Engineer: A loop histidine stands out at this site on the mannitol-specific phosphotransferase enzyme IIA component from Bacilli. How does our minibinder meet it?

Target: MELKQTDIKLNQTFADKEAAIRFAGELLVEQGYVQTAYIEKMIERDALTSTFIGNQVAIPHGTEGSNELINESGIVIIQVPEGVDFDGNEVKVVIGIAGADGEHLDVLSNIAIVCSEEENVAEIIHAKSAQAVIDLFEGSDL

Starting binder: SELERLRKMLVEALPEHEKEIDEALKRYEAKLLYFYRIGMFYPGGDLEKTKGYMAWVMRKFIKAMQ

Analyst: The binder's second helix lies across the target's loops and a neighboring helix, with support from its third helix. Every structure and outcome here is a computed prediction, with nothing measured experimentally.

Engineer: Take the starting binder as the parent sequence. What do Ile38→Asn in its second helix and Tyr53→Phe in its third do?

Analyst: They are predicted to diminish binding greatly. Ile38 normally nestles among target Ile53, Leu108 and Ala112, while Tyr53 meets target Leu105. The variant cannot be placed reliably, but a polar amide probably suits that greasy patch poorly.

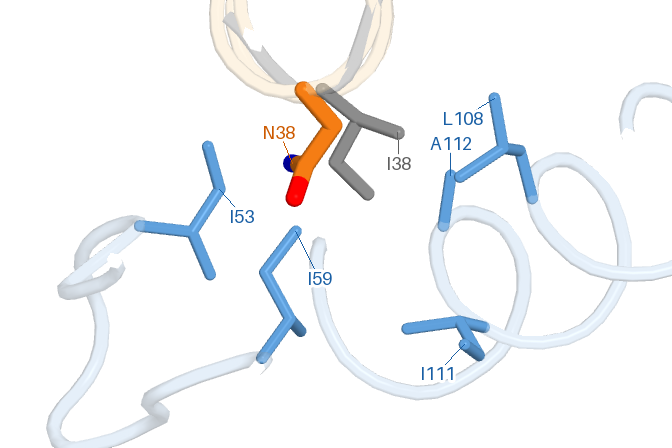
Ile38→Asn laid onto the parent's pose near target Ile53, Leu108 and Ala112, with the old side chain gray, the new orange and target residues blue. Throughout, dashed lines are the polar contacts of just the one model drawn; the discussion ignores those that don't recur across predictions.

Engineer: What about Phe41→Ile with Lys60→Phe?

Analyst: That variant is inferior by the score, and its placement is uncertain. In the parent, Phe41 covers target Thr51, Phe52, Ile53 and Ile59, whereas Lys60 only grazes target Leu142. Either mutation could be responsible.

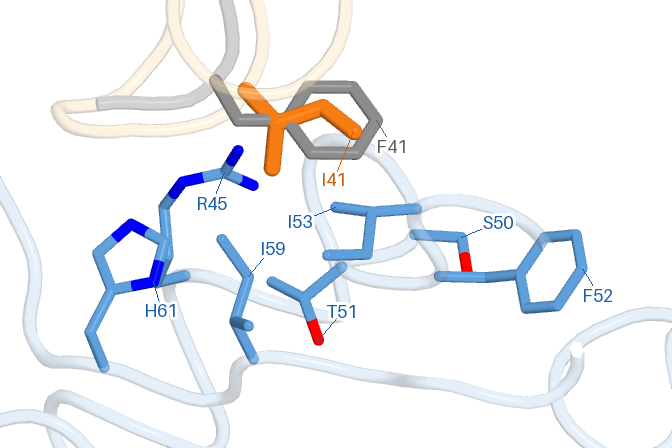
Phe41→Ile beside target Thr51, Phe52, Ile53 and Ile59.

Engineer: And Tyr34→Leu with Tyr42→Leu, both in the second helix?

Analyst: The modelled interaction gets weaker. Tyr34 hydrogen-bonds to the backbone of target Gly54, and Tyr42 to that of Gly99 while resting against the target's loop histidine, His61. Leucine side chains cannot make those bonds, though there is no dependable structure to confirm the cause.

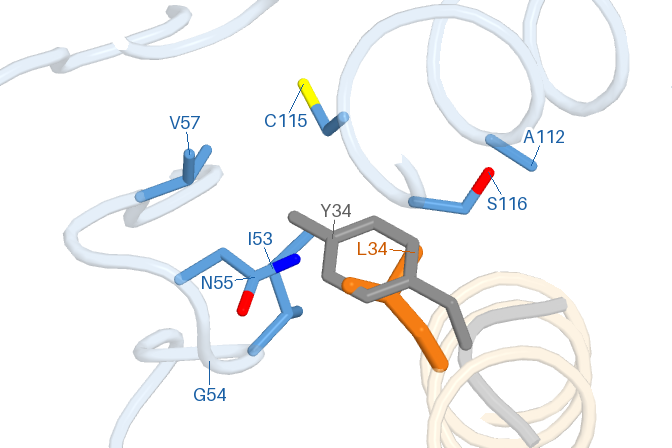
Tyr34→Leu beside target Gly54, Asn55 and Cys115.

Engineer: How do Lys31→Gln and Phe35→Asn fare?

Analyst: They are expected to reduce affinity sharply. Gone are the charge that pairs with target Glu117 and the ring covering target Ser109, Ala112, Ile113 and Leu142. Where the new amides sit is unresolved.

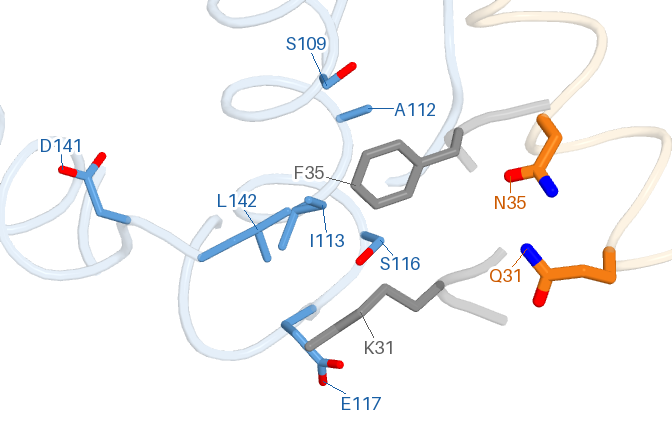
Lys31→Gln and Phe35→Asn near target Ala112, Ile113 and Glu117.

Engineer: What happens with Tyr34→Met and Phe41→Val?

Analyst: They are predicted to boost binding greatly, and this variant becomes the parent sequence. Met34 gives up the hydrogen bond but still lies against target Ile53, Asn55, Ala112, Cys115 and Ser116. Val41 loses target Phe52, keeping its other packing and its backbone bond to target Arg45. Lys31's salt bridge also goes. Slimmer nonpolar side chains may seat the helix better, but neither mutation can be credited alone.

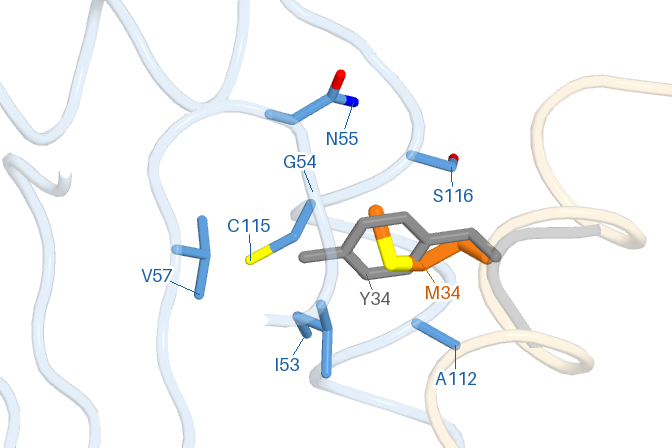
Tyr34→Met among target Ile53, Asn55, Ala112 and Cys115.

Engineer: On that parent, what about Ile38→Ala with Tyr53→Phe?

Analyst: By the score, it is inferior. Ile38 reaches target Ile53, Ile59, Leu108, Ile111 and Ala112, of which alanine retains only Leu108. Phe53 spreads onto target Leu108 and Ser109, apparently without compensating.

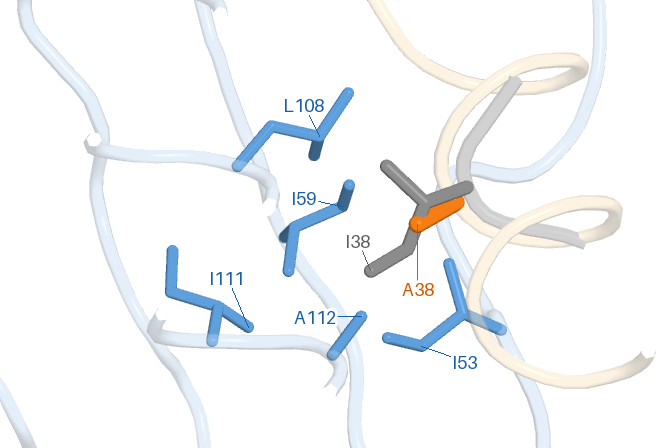
Ile38→Ala facing target Ile53, Ile59 and Leu108.

Engineer: And Ile38→Ala alone?

Analyst: It too is expected to reduce affinity. Alanine again touches just target Leu108, probably leaving the hydrophobic hollow underfilled, although binder Tyr53 gains a hydrogen bond to target Ser109.

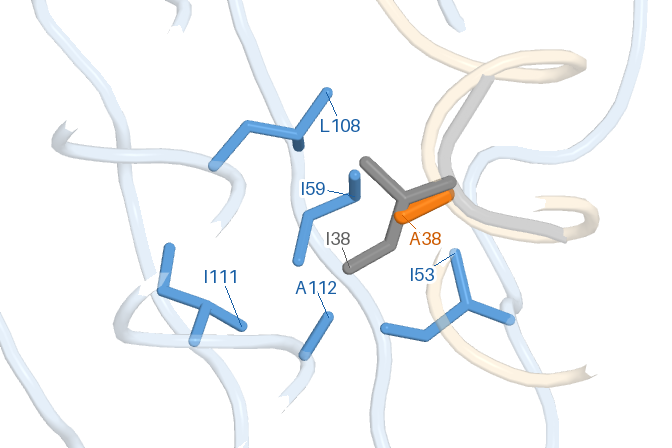
Ile38→Ala near target Leu108, Ile111 and Ala112.

Engineer: What does Lys31→Phe do?

Analyst: The modelled interaction gets much weaker. Lysine lies along target Ser116 and Leu142, while the ring moves to target Ile113 and Glu117. With acidic groups nearby, this edge plausibly prefers a flexible, positive side chain.

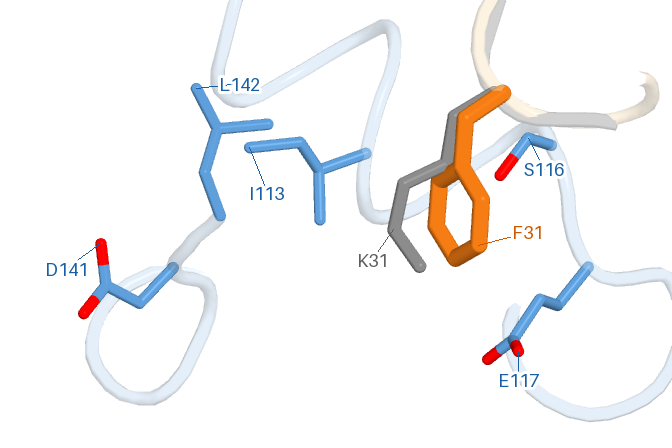
Lys31→Phe near target Ile113, Glu117 and Asp141.

Engineer: How about Arg37→Phe, further along that helix?

Analyst: It is predicted to diminish binding. Arginine leans on target Ile53, which phenylalanine scarcely reaches. The rigid ring may be unable to follow the path of arginine's long chain.

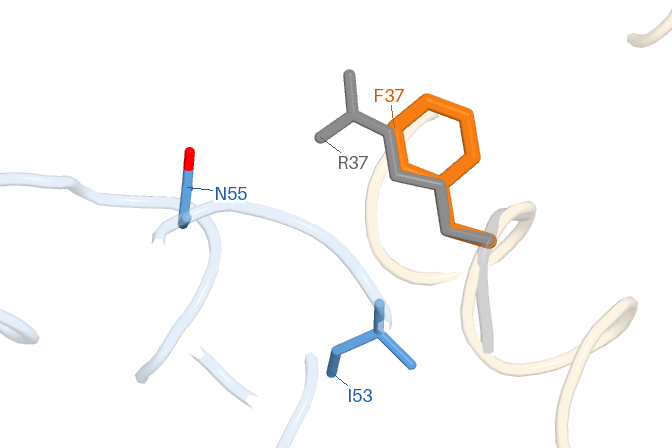
Arg37→Phe beside target Ile53 and Asn55.

Engineer: Suppose Lys31→Phe comes with Phe35→Leu?

Analyst: That variant is far inferior by the score. Phe31 now meets target Ala112, Ile113 and Leu142, while Leu35 keeps target Ser109 and Ala112 but loses Ile113. Shrinking the neighbor does not rescue the ring at 31.

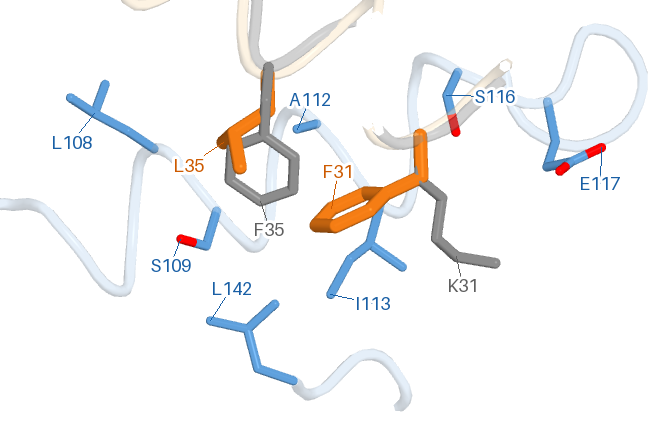
Lys31→Phe and Phe35→Leu near target Ser109, Ala112 and Ile113.

Engineer: What about Phe61→Ala, in the third helix?

Analyst: The mutation is expected to reduce affinity. Phe61 rests against Leu142, the target's terminal residue, and alanine only brushes it, suggesting that this peripheral hydrophobic contact is useful.

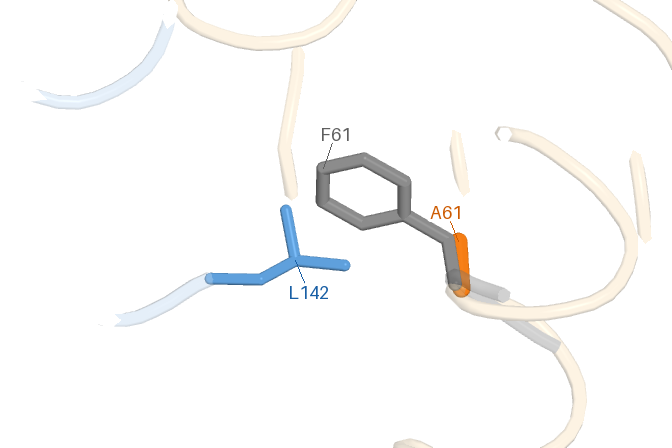
Phe61→Ala beside target Leu142.

Engineer: And Val41→Ala with Tyr42→Met?

Analyst: Together they are predicted to diminish binding greatly. Ala41 makes backbone bonds to target Arg45 and His61 but no longer covers target Thr51, Ile53 and Ile59. Met42 stays against target His61, His104 and Leu108, exchanging Ile97 for Ile59. Lost packing at 41, the missing ring at 42, or both could matter.

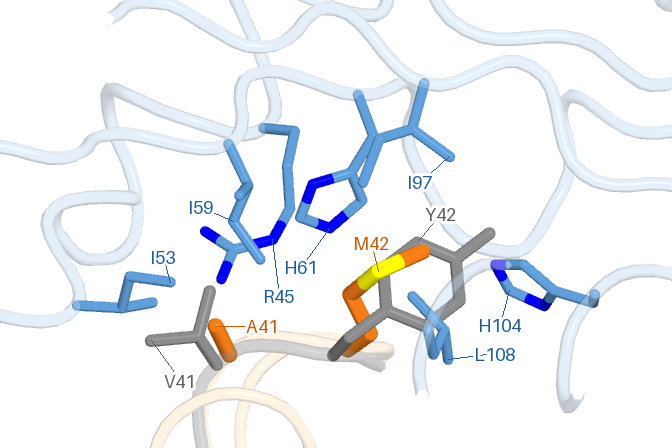
Val41→Ala and Tyr42→Met near target Ile59, His61 and His104.

Engineer: What comes of Ile38→Ala with Pro43→Tyr?

Analyst: The modelled interaction gets stronger, and both mutations enter the parent sequence. Pro43 hardly reaches target Arg45, whereas Tyr43 lies against target His104 and hydrogen-bonds to it. Binder Tyr42 gains a backbone bond to target His61, and Lys31 bonds to the backbone of target Asp141. Ala38 only skims its hollow and is unfavorable alone, so the gain appears to come from tyrosine replacing proline.

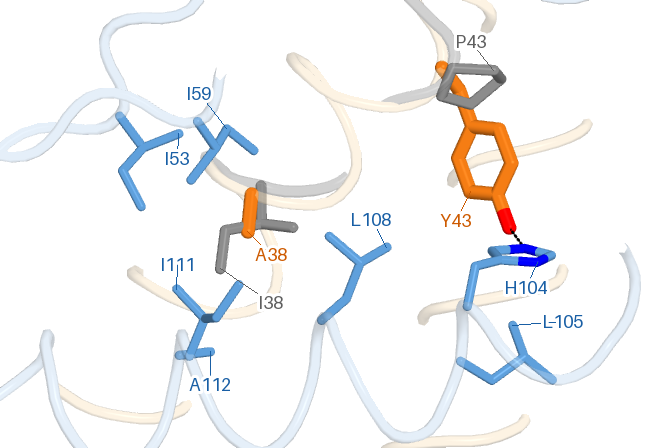
Ile38→Ala and Pro43→Tyr near target Ile53, His104 and Leu108.

Engineer: From there, how do Val41→Ile and Tyr43→Val compare?

Analyst: They are far inferior by the score. Ile41 keeps valine's partners, but Val43 has no lasting hold on the target. Losing target His104 is the likelier cause, though extra bulk at 41 may contribute.

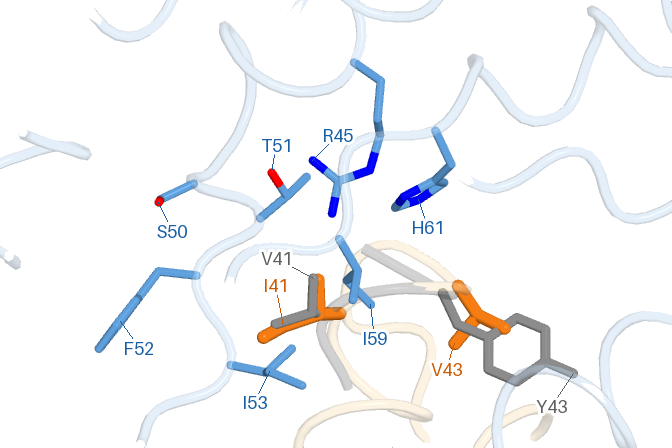
Val41→Ile and Tyr43→Val with target Arg45, Thr51 and Ile59.

Engineer: What about Met34→Ile with Val41→Ala?

Analyst: The pair is expected to reduce affinity substantially. Of methionine's partners, Ile34 retains only target Ser116, and Ala41 loses target Ile53. Branched isoleucine probably lacks methionine's reach, but the two effects cannot be separated.

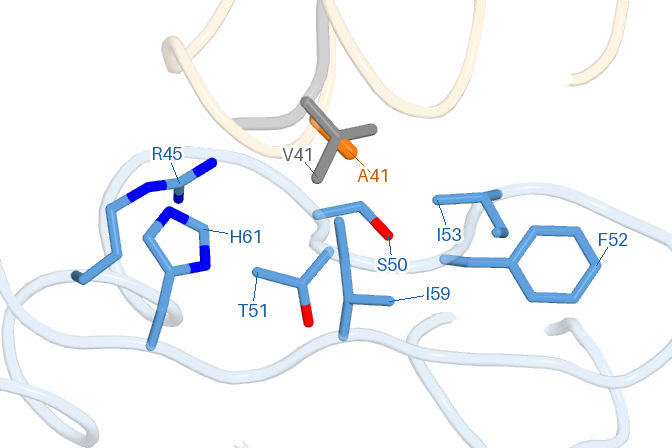
Val41→Ala beside target Thr51, Ile53 and Ile59.

Engineer: And Phe61→Asp?

Analyst: The modelled interaction gets weaker. Aspartate loses contact with target Leu142, and Lys31's bond to target Asp141 disappears. As with alanine, a short side chain seems unable to replace the ring's nonpolar surface.

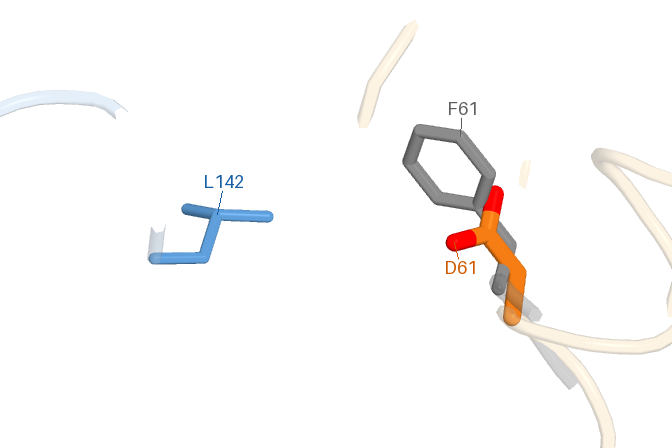
Phe61→Asp beside target Leu142.

Engineer: What do His17→Leu, in a binder loop, and Tyr53→Phe do?

Analyst: Predicted binding is essentially unchanged, so the parent sequence stays. Neither residue at 17 engages the target steadily. Phe53 keeps target Leu105 and Leu108 but loses hydrogen bonding to target Ser109, suggesting the hydroxyl adds little.

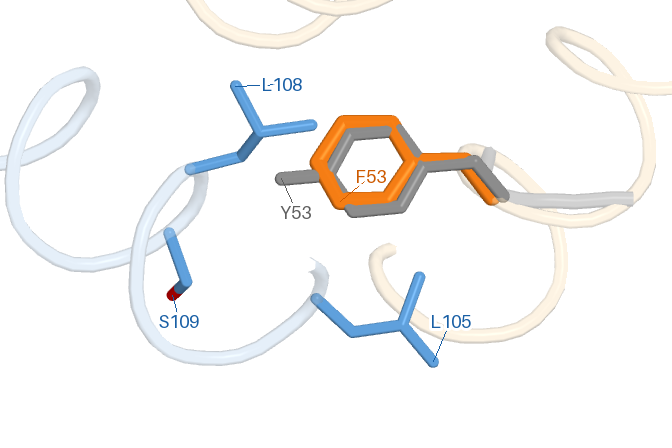
Tyr53→Phe beside target Leu105, Leu108 and Ser109.

Engineer: How does Phe35→Thr fare?

Analyst: It is expected to enhance affinity and joins the parent sequence. The ring spans target Ser109, Ala112, Ile113 and Leu142, while threonine touches only Ala112. Binder Ala38 now settles against target Ile53 and Leu108, and Lys31 shifts to target Ile113. Less bulk may let the helix sit closer, though the contacts alone do not fully explain the gain.

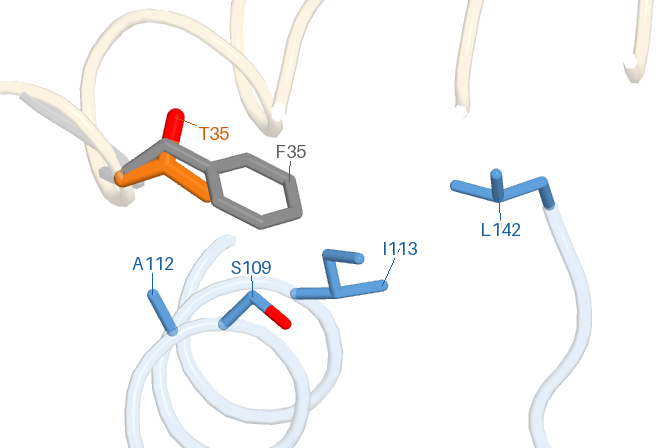
Phe35→Thr near target Ser109, Ala112 and Ile113.

Engineer: Which variant ranks highest overall?

Analyst: That one, carrying Tyr34→Met, Phe35→Thr, Ile38→Ala, Phe41→Val and Pro43→Tyr. It is far superior to the start by the score, and its interface is predicted with confidence.

Final binder: SELERLRKMLVEALPEHEKEIDEALKRYEAKLLMTYRAGMVYYGGDLEKTKGYMAWVMRKFIKAMQ

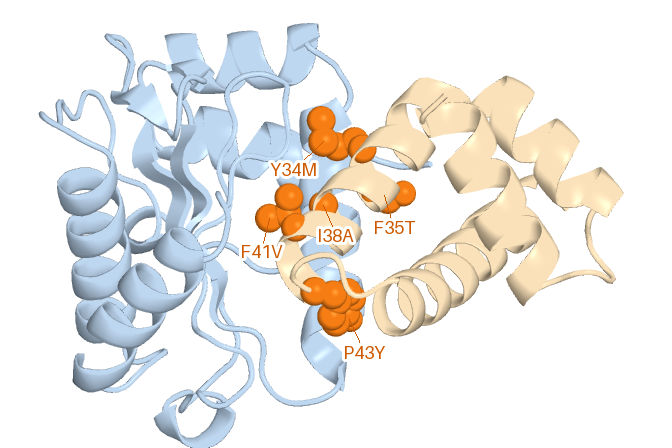
The whole final complex, with the target pale blue, the binder pale orange and side chains that differ from the start as orange spheres.

Engineer: So what does this target want from a binder?

Analyst: The predictions favor a second helix with a largely nonpolar face of moderate bulk. Flexible Met34 reaches between the target's Ile53 loop and Cys115, and compact Val41 covers target Thr51, Ile53 and Ile59, although the evidence for both comes from paired mutations. Tyr42 and Tyr43 offer rings and hydrogen bonds to target His61 and His104. Small threonine is preferred to phenylalanine at 35. At 38, isoleucine beats alanine in the only direct comparison, so Ala38 is best read as tolerated alongside Tyr43.

Around that core, the predictions favor positive Lys31 near target Glu117, an aromatic ring at 53 against target Leu105 and Leu108, and Phe61 over target Leu142. They disfavor phenylalanine at binder positions 31 and 37, and alanine or aspartate at 61. Paired mutations also argue, less firmly, against asparagine at 35 or 38, leucine or isoleucine at 34, alanine or isoleucine at 41, and giving up either tyrosine at 42 or 43.